# Binder variants against plasmid stabilization system protein

The target is plasmid stabilization system protein: MILWEEESLNDREKIFEFLYDFYPEAAERTDQIIEDKVENLLDHPLMGEQREGIRGRLLIIPEVSMIVSYWVEGSIIRIMRVLHQKQKFPAE

The starting minibinder is: SKEQKKLVRENMEKVMALLEQFKADPSLKEEVKKQIFPILIDVVENLTPKAKKAFGYFLVAFSDDDMKAVLIEVFQQDPKIKNFFSNFFDIPN

Co-folded model of the target and the binder:
């Protein structure tokens, strides 16, 4: 089943709070898309990309510019991180 | 920051309304692109980095595949907006 690590829940919360500050409906929609895409791993646990030097797999979610780092342990899909794609503009 | 939140919301609503007009009538594609372009320039030039980042996330989240294709055509018209929105969209070239 899907198990969200504390760190991945913190990642989701930070993304949500950042977006909610600007546009609450959009923040809710973005978080729902992340959850729905992660749920697809129940049917396709190995659909995420493996990359050299990366532990586990990366689910790319282009619909919201996010990457989900996850690990498959038997019947458990462990969600480790939720990260945005690379940013090329100055941080605040 | 209240002004920046307002600007993000207002500019997003303008862009989405134009994209909905395109969805309702695809023959309006070039007209819609012409009206979206100055809004995107304004976003990139006049919003703070934090507000621009939020705008980018929202634009991705609210756009379906047809809308994204139109946006990518608009992004191609100017290097500054192309470079900024490449953080959120897969833009060819």
């Amino acid at each position: 089943m899907i198990l969200w690590e504390e760190e991945s829940l913190n990642d989701r919360e930070k993304i949500f709070e950042f977006l909610y500050d600007f546009y609450p409906e959009a923040a809710e929609r973005t978080d729902q898309i992340i959850e729905d895409k992660v749920e697809n791993l129940l049917d396709h646990p190995l659909m995420g990309e493996q990359r050299e030097g990366i532990r586990g797999r990366l689910l790319i979610i282009p619909e919201v510019s996010m990457i989900v780092s996850y690990w498959v342990e038997g019947s458990i899909i462990r969600i480790m991180r939720v990260l945005h794609q690379k940013q090329k503009f100055p941080a605040e | 920051s209240k002004e920046q939140k307002k600007l993000v919301r207002e500019n997003m609503e303008k862009v989405m309304a134009l994209l909905e007009q395109f969805k309702a009538d695809p023959s309006l594609k070039e007209e819609v692109k012409k009206q979206i372009f100055p809004i995107l320039i304004d976003v990139v030039e006049n919003l703070t980095p934090k507000a621009k980042k939020a705008f980018g996330y929202f634009l991705v989240a609210f756009s379906d595949d047809d809308m994204k294709a139109v946006l990518i055509e608009v992004f191609q018209q100017d290097p500054k907006i192309k470079n900024f929105f490449s953080n959120f969209f897969d833009i060819p070239n």

All structures and effects on binding here are a model's predictions, presumably reasonable but not measured.

## 1. E13L

Q: The starting design is our current lead. Its Glu13, in helix 1, only grazes the target's Tyr23. Does the E13L variant retain less predicted affinity?

A: Yes, it retains less, so Glu13 stays. The variant cannot be placed reliably on the target, and so faint an original contact does not explain why.

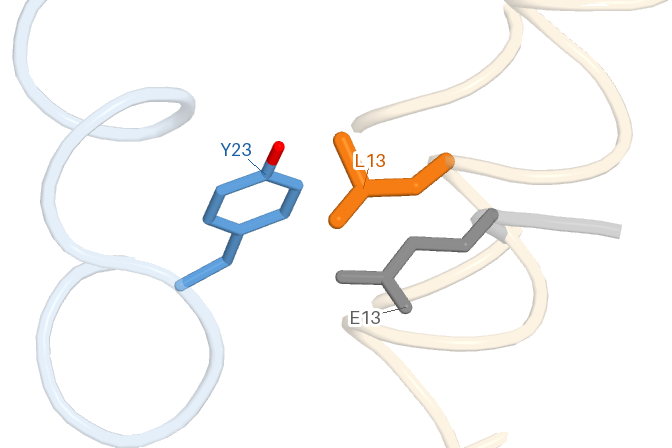
E13L beside the target's Tyr23, with the old side chain in gray, the new one in orange and target residues in blue. Only one of the repeated predictions is pictured each time, with dashes for its possible hydrogen bonds; the text counts only contacts that most of the models share.

## 2. F62I

Q: The binder's Phe62, in helix 3, rests against the target's Tyr23, Ala26 and Arg29. If we introduce F62I, what happens to binding?

A: Predicted binding decreases, and the lead is unchanged. The arrangement of the complex becomes uncertain. In this sequence, the smaller isoleucine may be unable to cover the surface that the ring spans.

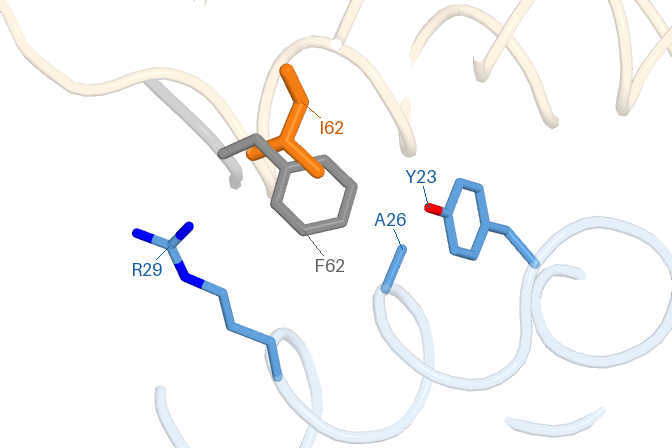
F62I with the target's Tyr23, Ala26 and Arg29.

## 3. V60K

Q: Val60, in the binder's helix 3, lies against the target's Glu63 and Val64. Would V60K be a gain or a loss for binding?

A: A predicted loss, with no dependable placement, so Val60 stays. Lysine could in principle pair with Glu63, but giving up a compact nonpolar partner for Val64 probably costs more.

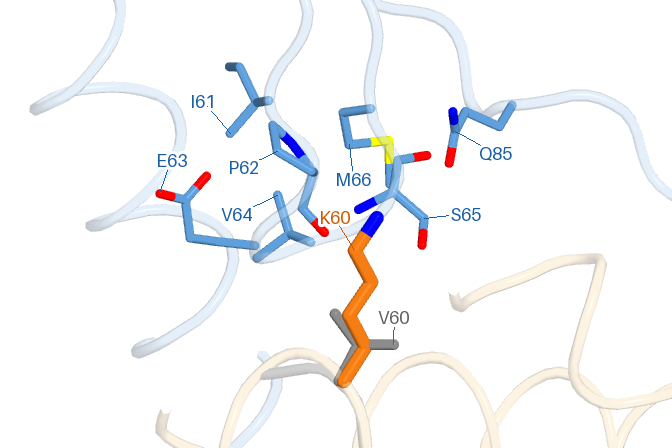
V60K laid onto the earlier design's pose, near target residues including Glu63, Val64 and Met66.

## 4. K68D

Q: Lys68, in the binder's helix 4, just brushes the target's Pro62 and Glu63. In the model, does K68D tighten or loosen the complex?

A: Neither; predicted binding is about the same, and Lys68 is kept. The variant's placement is uncertain, so its contacts cannot be read. Tolerance of a reversed charge suggests that this position contributes little in the starting design.

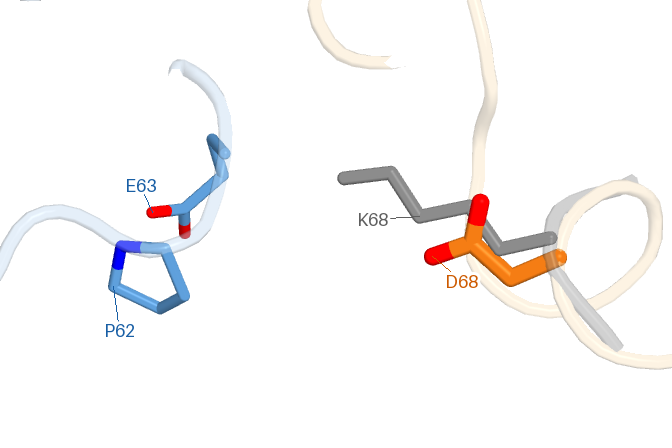
K68D with the target's Pro62 and Glu63.

## 5. Y57M

Q: The binder's Tyr57, in helix 3, sits among the target's Phe18, Leu19, Met66 and His84. Does the Y57M variant retain less affinity than the current lead?

A: No, it is predicted to hold more, and it becomes the current lead. Met57 touches Leu19 and His84, while the binder's Phe62 loses contact with the target's Tyr23. A shorter list of partners does not explain the gain, but a flexible, nonpolar chain may suit this largely hydrophobic patch better than a rigid ring with a hydroxyl.

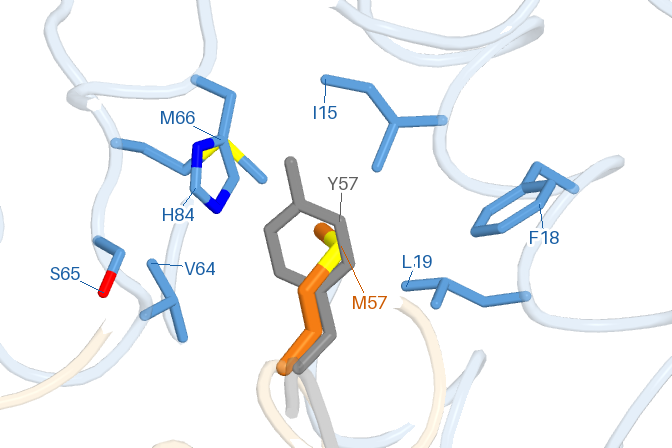
Y57M among target residues including Phe18, Leu19, Met66 and His84.

## 6. F62I alongside Met57

Q: With Met57 in place, the binder's Phe62 touches the target's Ala26 and Arg29. What happens to binding if we introduce F62I here?

A: Predicted binding increases, making Y57M/F62I the current lead. Ile62 rests on Ala26. The binder's Met57 reaches the target's Phe18, its Lys68 hydrogen-bonds to the backbone of Glu63, and its Asn87 backbone bonds to Ser65. In exchange, the binder's Ala51 leaves the target's Phe22, and its Lys53 loses Gln87 and a hydrogen bond to the Lys88 backbone.

The same replacement fares worse alongside Tyr57, so its effect depends on position 57. Perhaps methionine lets helix 3 settle in a way that favors a smaller residue at 62.

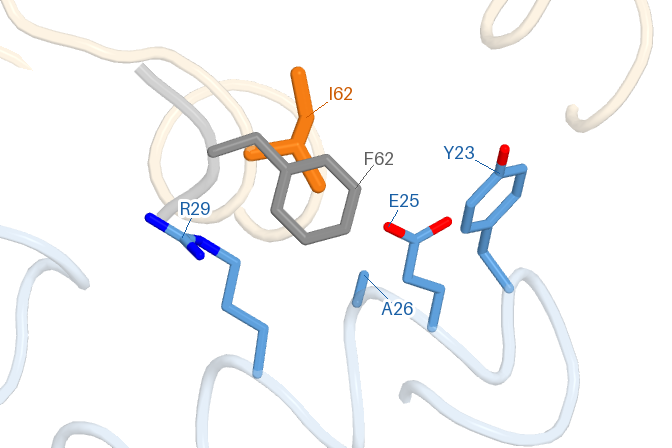
F62I with the target's Tyr23, Glu25, Ala26 and Arg29.

## 7. F58W

Q: Phe58, in the binder's helix 3, leans on the target's Tyr23 and Ala26. Would F58W be a gain or a loss for binding?

A: A predicted loss, so the lead stands. Trp58 keeps the same partners, but the binder's Lys5 loses its salt bridge to the target's Asp21, and Lys68 loses its bond to the target's Glu63 backbone. The larger ring may nudge the binder enough to disturb these distant contacts.

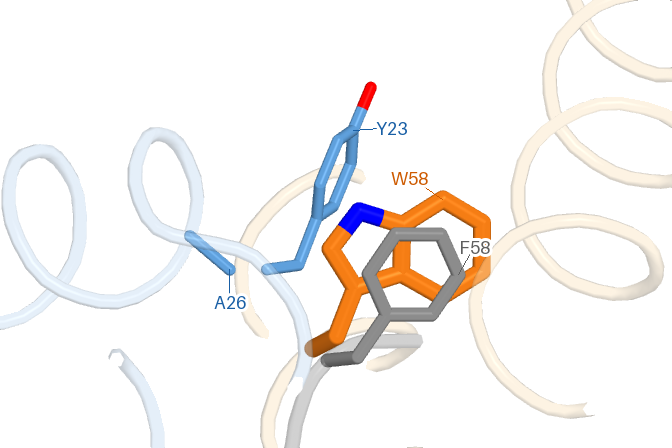
F58W with the target's Tyr23 and Ala26.

## 8. I62Y

Q: The binder's Ile62 sits against the target's Ala26. In the model, does I62Y tighten or loosen the complex?

A: It loosens the modelled complex, and Ile62 stays. Tyr62 only skims the target's Arg29. The binder's Arg9 trades a hydrogen bond to the target's Phe22 backbone for a salt bridge with Glu25, and its Ala51 and Phe58 pick up the target's Phe22 and Leu19, respectively. The hydrogen bonds from the binder's Lys68 and Asn87 to Glu63 and Ser65 disappear. With Met57 present, a compact aliphatic group seems to fit here better than either aromatic ring tried.

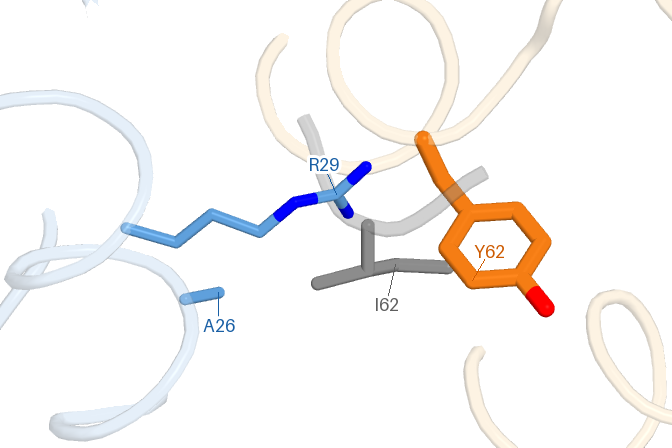
I62Y with the target's Ala26 and Arg29.

## 9. A61M

Q: Ala61, in the binder's helix 3, hydrogen-bonds through its backbone to the target's Arg29. Does the A61M variant retain less affinity than the current lead?

A: Yes, it is predicted to retain far less, and it is set aside. No trustworthy complex emerges. The backbone bond suggests that the helix runs close to the target here, leaving little room for methionine.

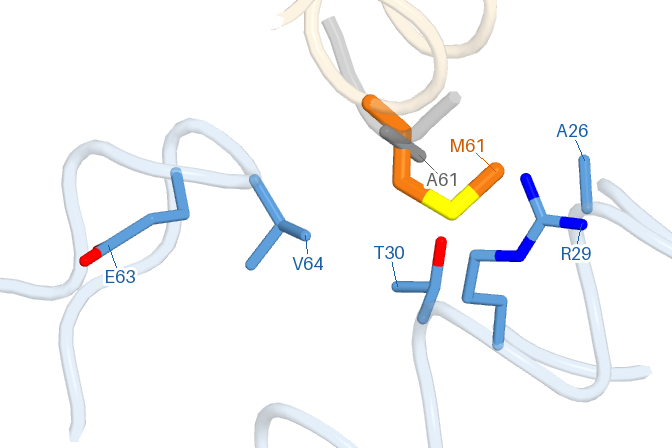
A61M near target residues including Ala26, Arg29 and Thr30.

## 10. A61R

Q: Take the same alanine, with its backbone bond to the target's Arg29. If we introduce A61R, what happens to binding?

A: Predicted binding decreases sharply, so Ala61 remains. The binder's position is again unresolved. Since a neutral and a charged long chain both fare badly, size is the likely shared problem, and repulsion from Arg29 may add to it here.

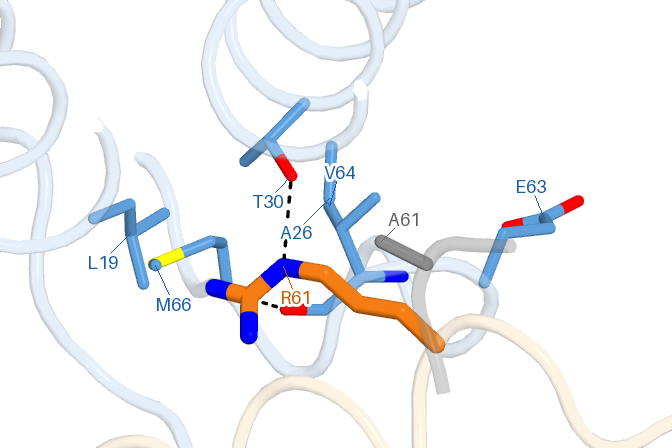
A61R near target residues including Ala26, Thr30, Glu63 and Val64.

## 11. A54N

Q: The binder's Ala54, in helix 3, nestles against the target's Phe18 and Phe22. Would A54N be a gain or a loss for binding?

A: A large predicted loss, and the lead is unchanged. The model finds no reliable fit. Asparagine is larger and polar, and these rings probably offer its amide little in return for shedding water.

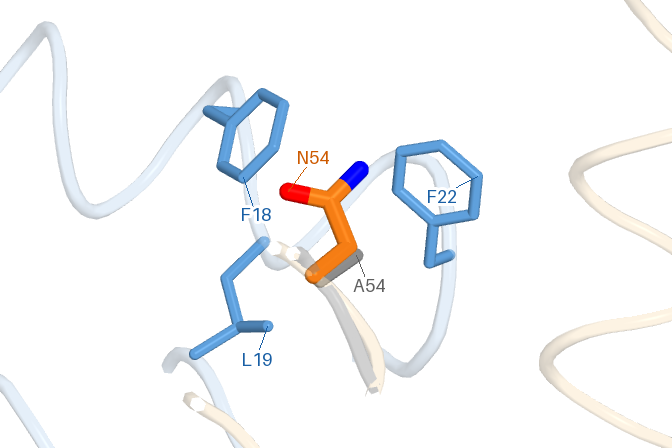
A54N laid onto the earlier design's pose, with the target's Phe18, Leu19 and Phe22.

## 12. A54M

Q: A54M puts a longer nonpolar chain where the binder's methyl group meets the target's Phe18 and Phe22. Does it tighten or loosen the modelled complex?

A: It loosens the modelled complex greatly, leaving the placement in doubt, and Ala54 is kept. Taken with asparagine, this suggests that space is the main limit, whatever the polarity.

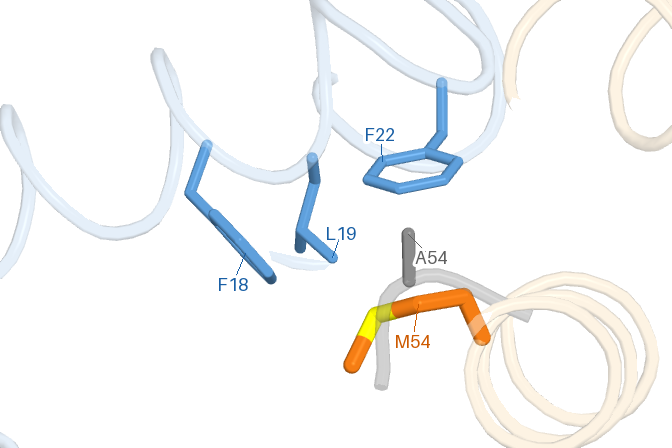
A54M with the target's Phe18, Leu19 and Phe22.

## 13. K5Q

Q: Lys5, in the binder's helix 1, lies along the target's Asp21 and Phe22 and forms a salt bridge with Asp21. Does the K5Q variant retain less affinity than the current lead?

A: Yes, far less in the prediction, so Lys5 stays. The new contacts are too uncertain to describe. Neutral glutamine cannot form the salt bridge, which may help anchor helix 1.

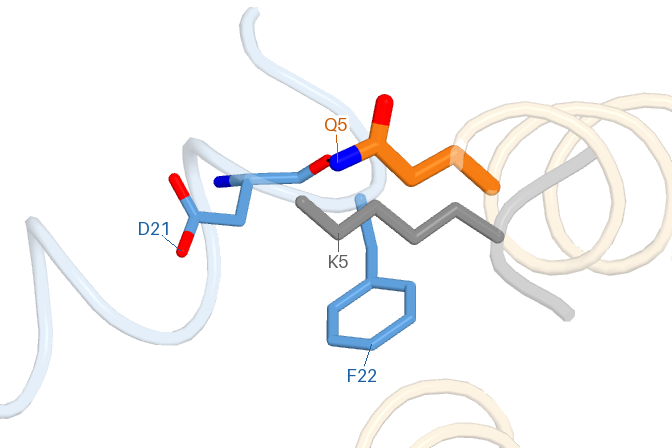
K5Q with the target's Asp21 and Phe22.

## 14. S86Q

Q: Ser86, in the binder's helix 5, makes glancing contact with the target's Lys86. Suppose we introduce S86Q: what happens to binding?

A: Predicted binding stays about the same, and Ser86 is retained. Gln86 meets the target's lysine just as lightly, while the binder's Lys50 gains contact with the target's Phe22. This peripheral position appears to have room for either polar side chain.

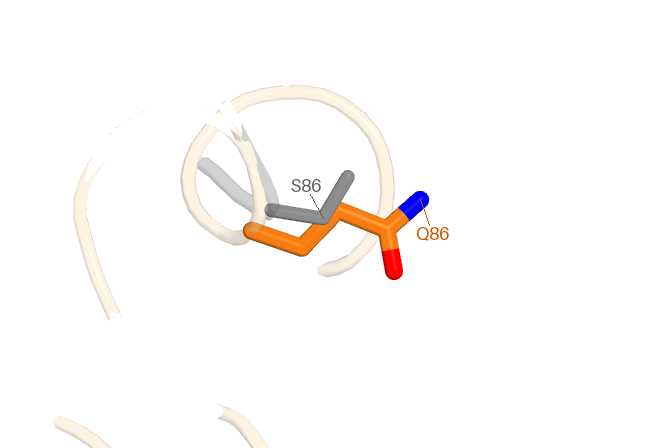
S86Q, with no target residue close enough to be drawn.

## 15. V8F

Q: The binder's Val8, in helix 1, touches the target's Phe22. Would V8F be a gain or a loss for binding?

A: A large predicted loss, with no settled binding position, so Val8 stays. Aromatic rings can stack, but Phe22 is already flanked by the binder's Lys5 and Ala54, and another ring probably crowds it.

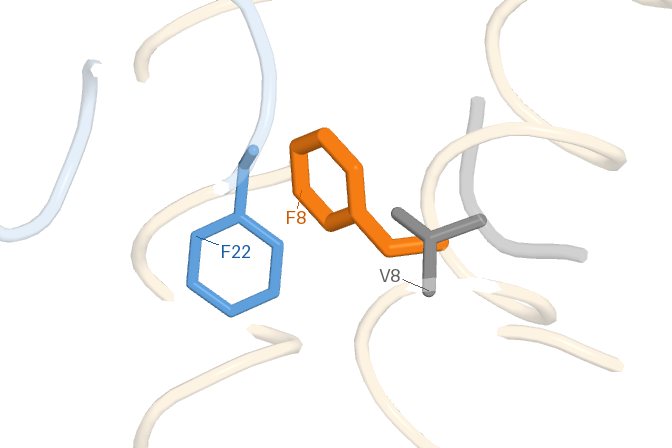
V8F with the target's Phe22.

## 16. F58K

Q: Return to the binder's Phe58, against the target's Tyr23 and Ala26. In the model, does F58K tighten or loosen the complex?

A: It loosens the modelled complex greatly, and the lead stands. The variant has no dependable placement. Lysine is long and charged, and may be costly to bury against these uncharged neighbors.

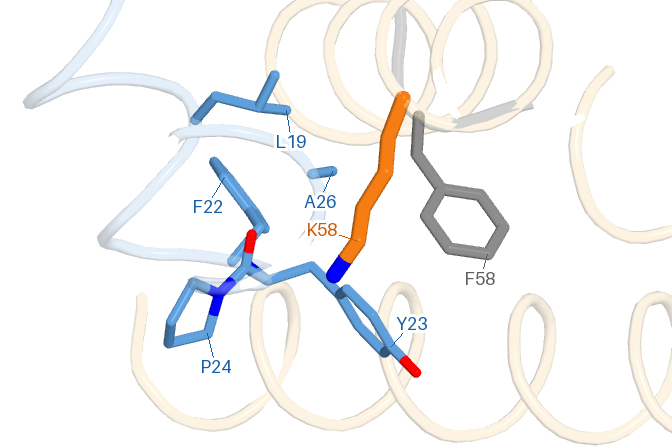
F58K laid onto the earlier design's pose, near target residues including Leu19, Tyr23 and Ala26.

## 17. F58S

Q: F58S replaces the same ring, beside the target's Tyr23 and Ala26, with a short polar side chain. Does this variant retain less affinity than the current lead?

A: No, it is predicted to hold far more, and it becomes the current lead. Ser58 touches only Tyr23. The binder's Lys50, Lys53 and Met57 gain contact with the target's Phe22, Gln87 and His84, respectively. Lys53 leaves the target's Phe89, and the binder's Arg9 and Ala61 lose their hydrogen bonds to the target's Phe22 and Arg29.

These exchanges alone do not explain so large a gain. Phenylalanine, tryptophan and lysine are all much bigger than serine, so removing bulk may let helix 3 seat more comfortably.

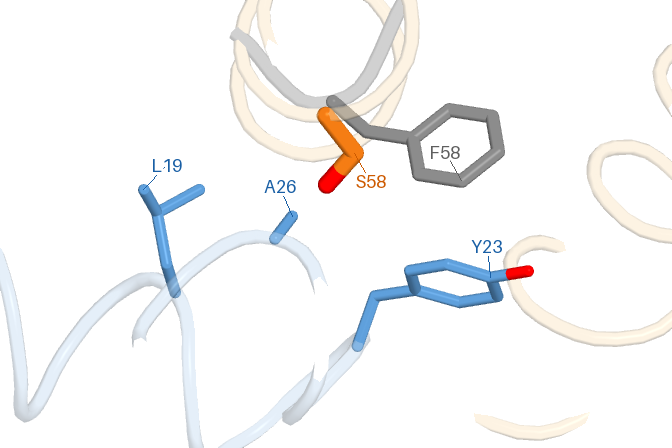
F58S with the target's Leu19, Tyr23 and Ala26.

## What the predictions favor

The best design overall is Y57M/F62I/F58S, which is predicted to bind far better than the start and has a confidently modelled interface.

Its sequence is: SKEQKKLVRENMEKVMALLEQFKADPSLKEEVKKQIFPILIDVVENLTPKAKKAFGMSLVAISDDDMKAVLIEVFQQDPKIKNFFSNFFDIPN

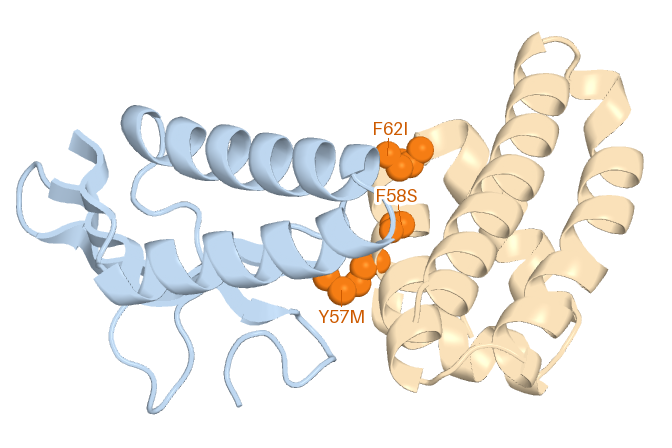
The whole final complex, with the target in pale blue, the binder in pale orange and the side chains that differ from the start as orange spheres.

The predictions favor a binder that covers the target's Phe18, Leu19, Phe22, Tyr23 and Ala26 with modestly sized side chains. Helix 3 carries most of this interface: alanine at 54 against Phe18 and Phe22, flexible methionine at 57 among Phe18, Leu19, His84 and Phe89, and small serine at 58 beside Tyr23. It also does best with nonpolar valine at 60 against the target's Val64, and alanine at 61. Isoleucine at 62, which finally touches the target's Tyr23, Glu25, Ala26 and Arg29, is favored with Met57 but not with Tyr57.

In helix 1, the predictions favor a positive Lys5 for the target's Asp21, a compact Val8 for its Phe22, and glutamate over leucine at 13. Binder positions 68 and 86 tolerate the replacements tried.

The predictions argue against enlarging the binder's Ala54, Ala61 or Val8, neutralizing Lys5, or putting lysine at 58 or 60. Although this target surface is rich in aromatic rings, the best modelled fit avoids answering them with rings at binder positions 57, 58 and 62.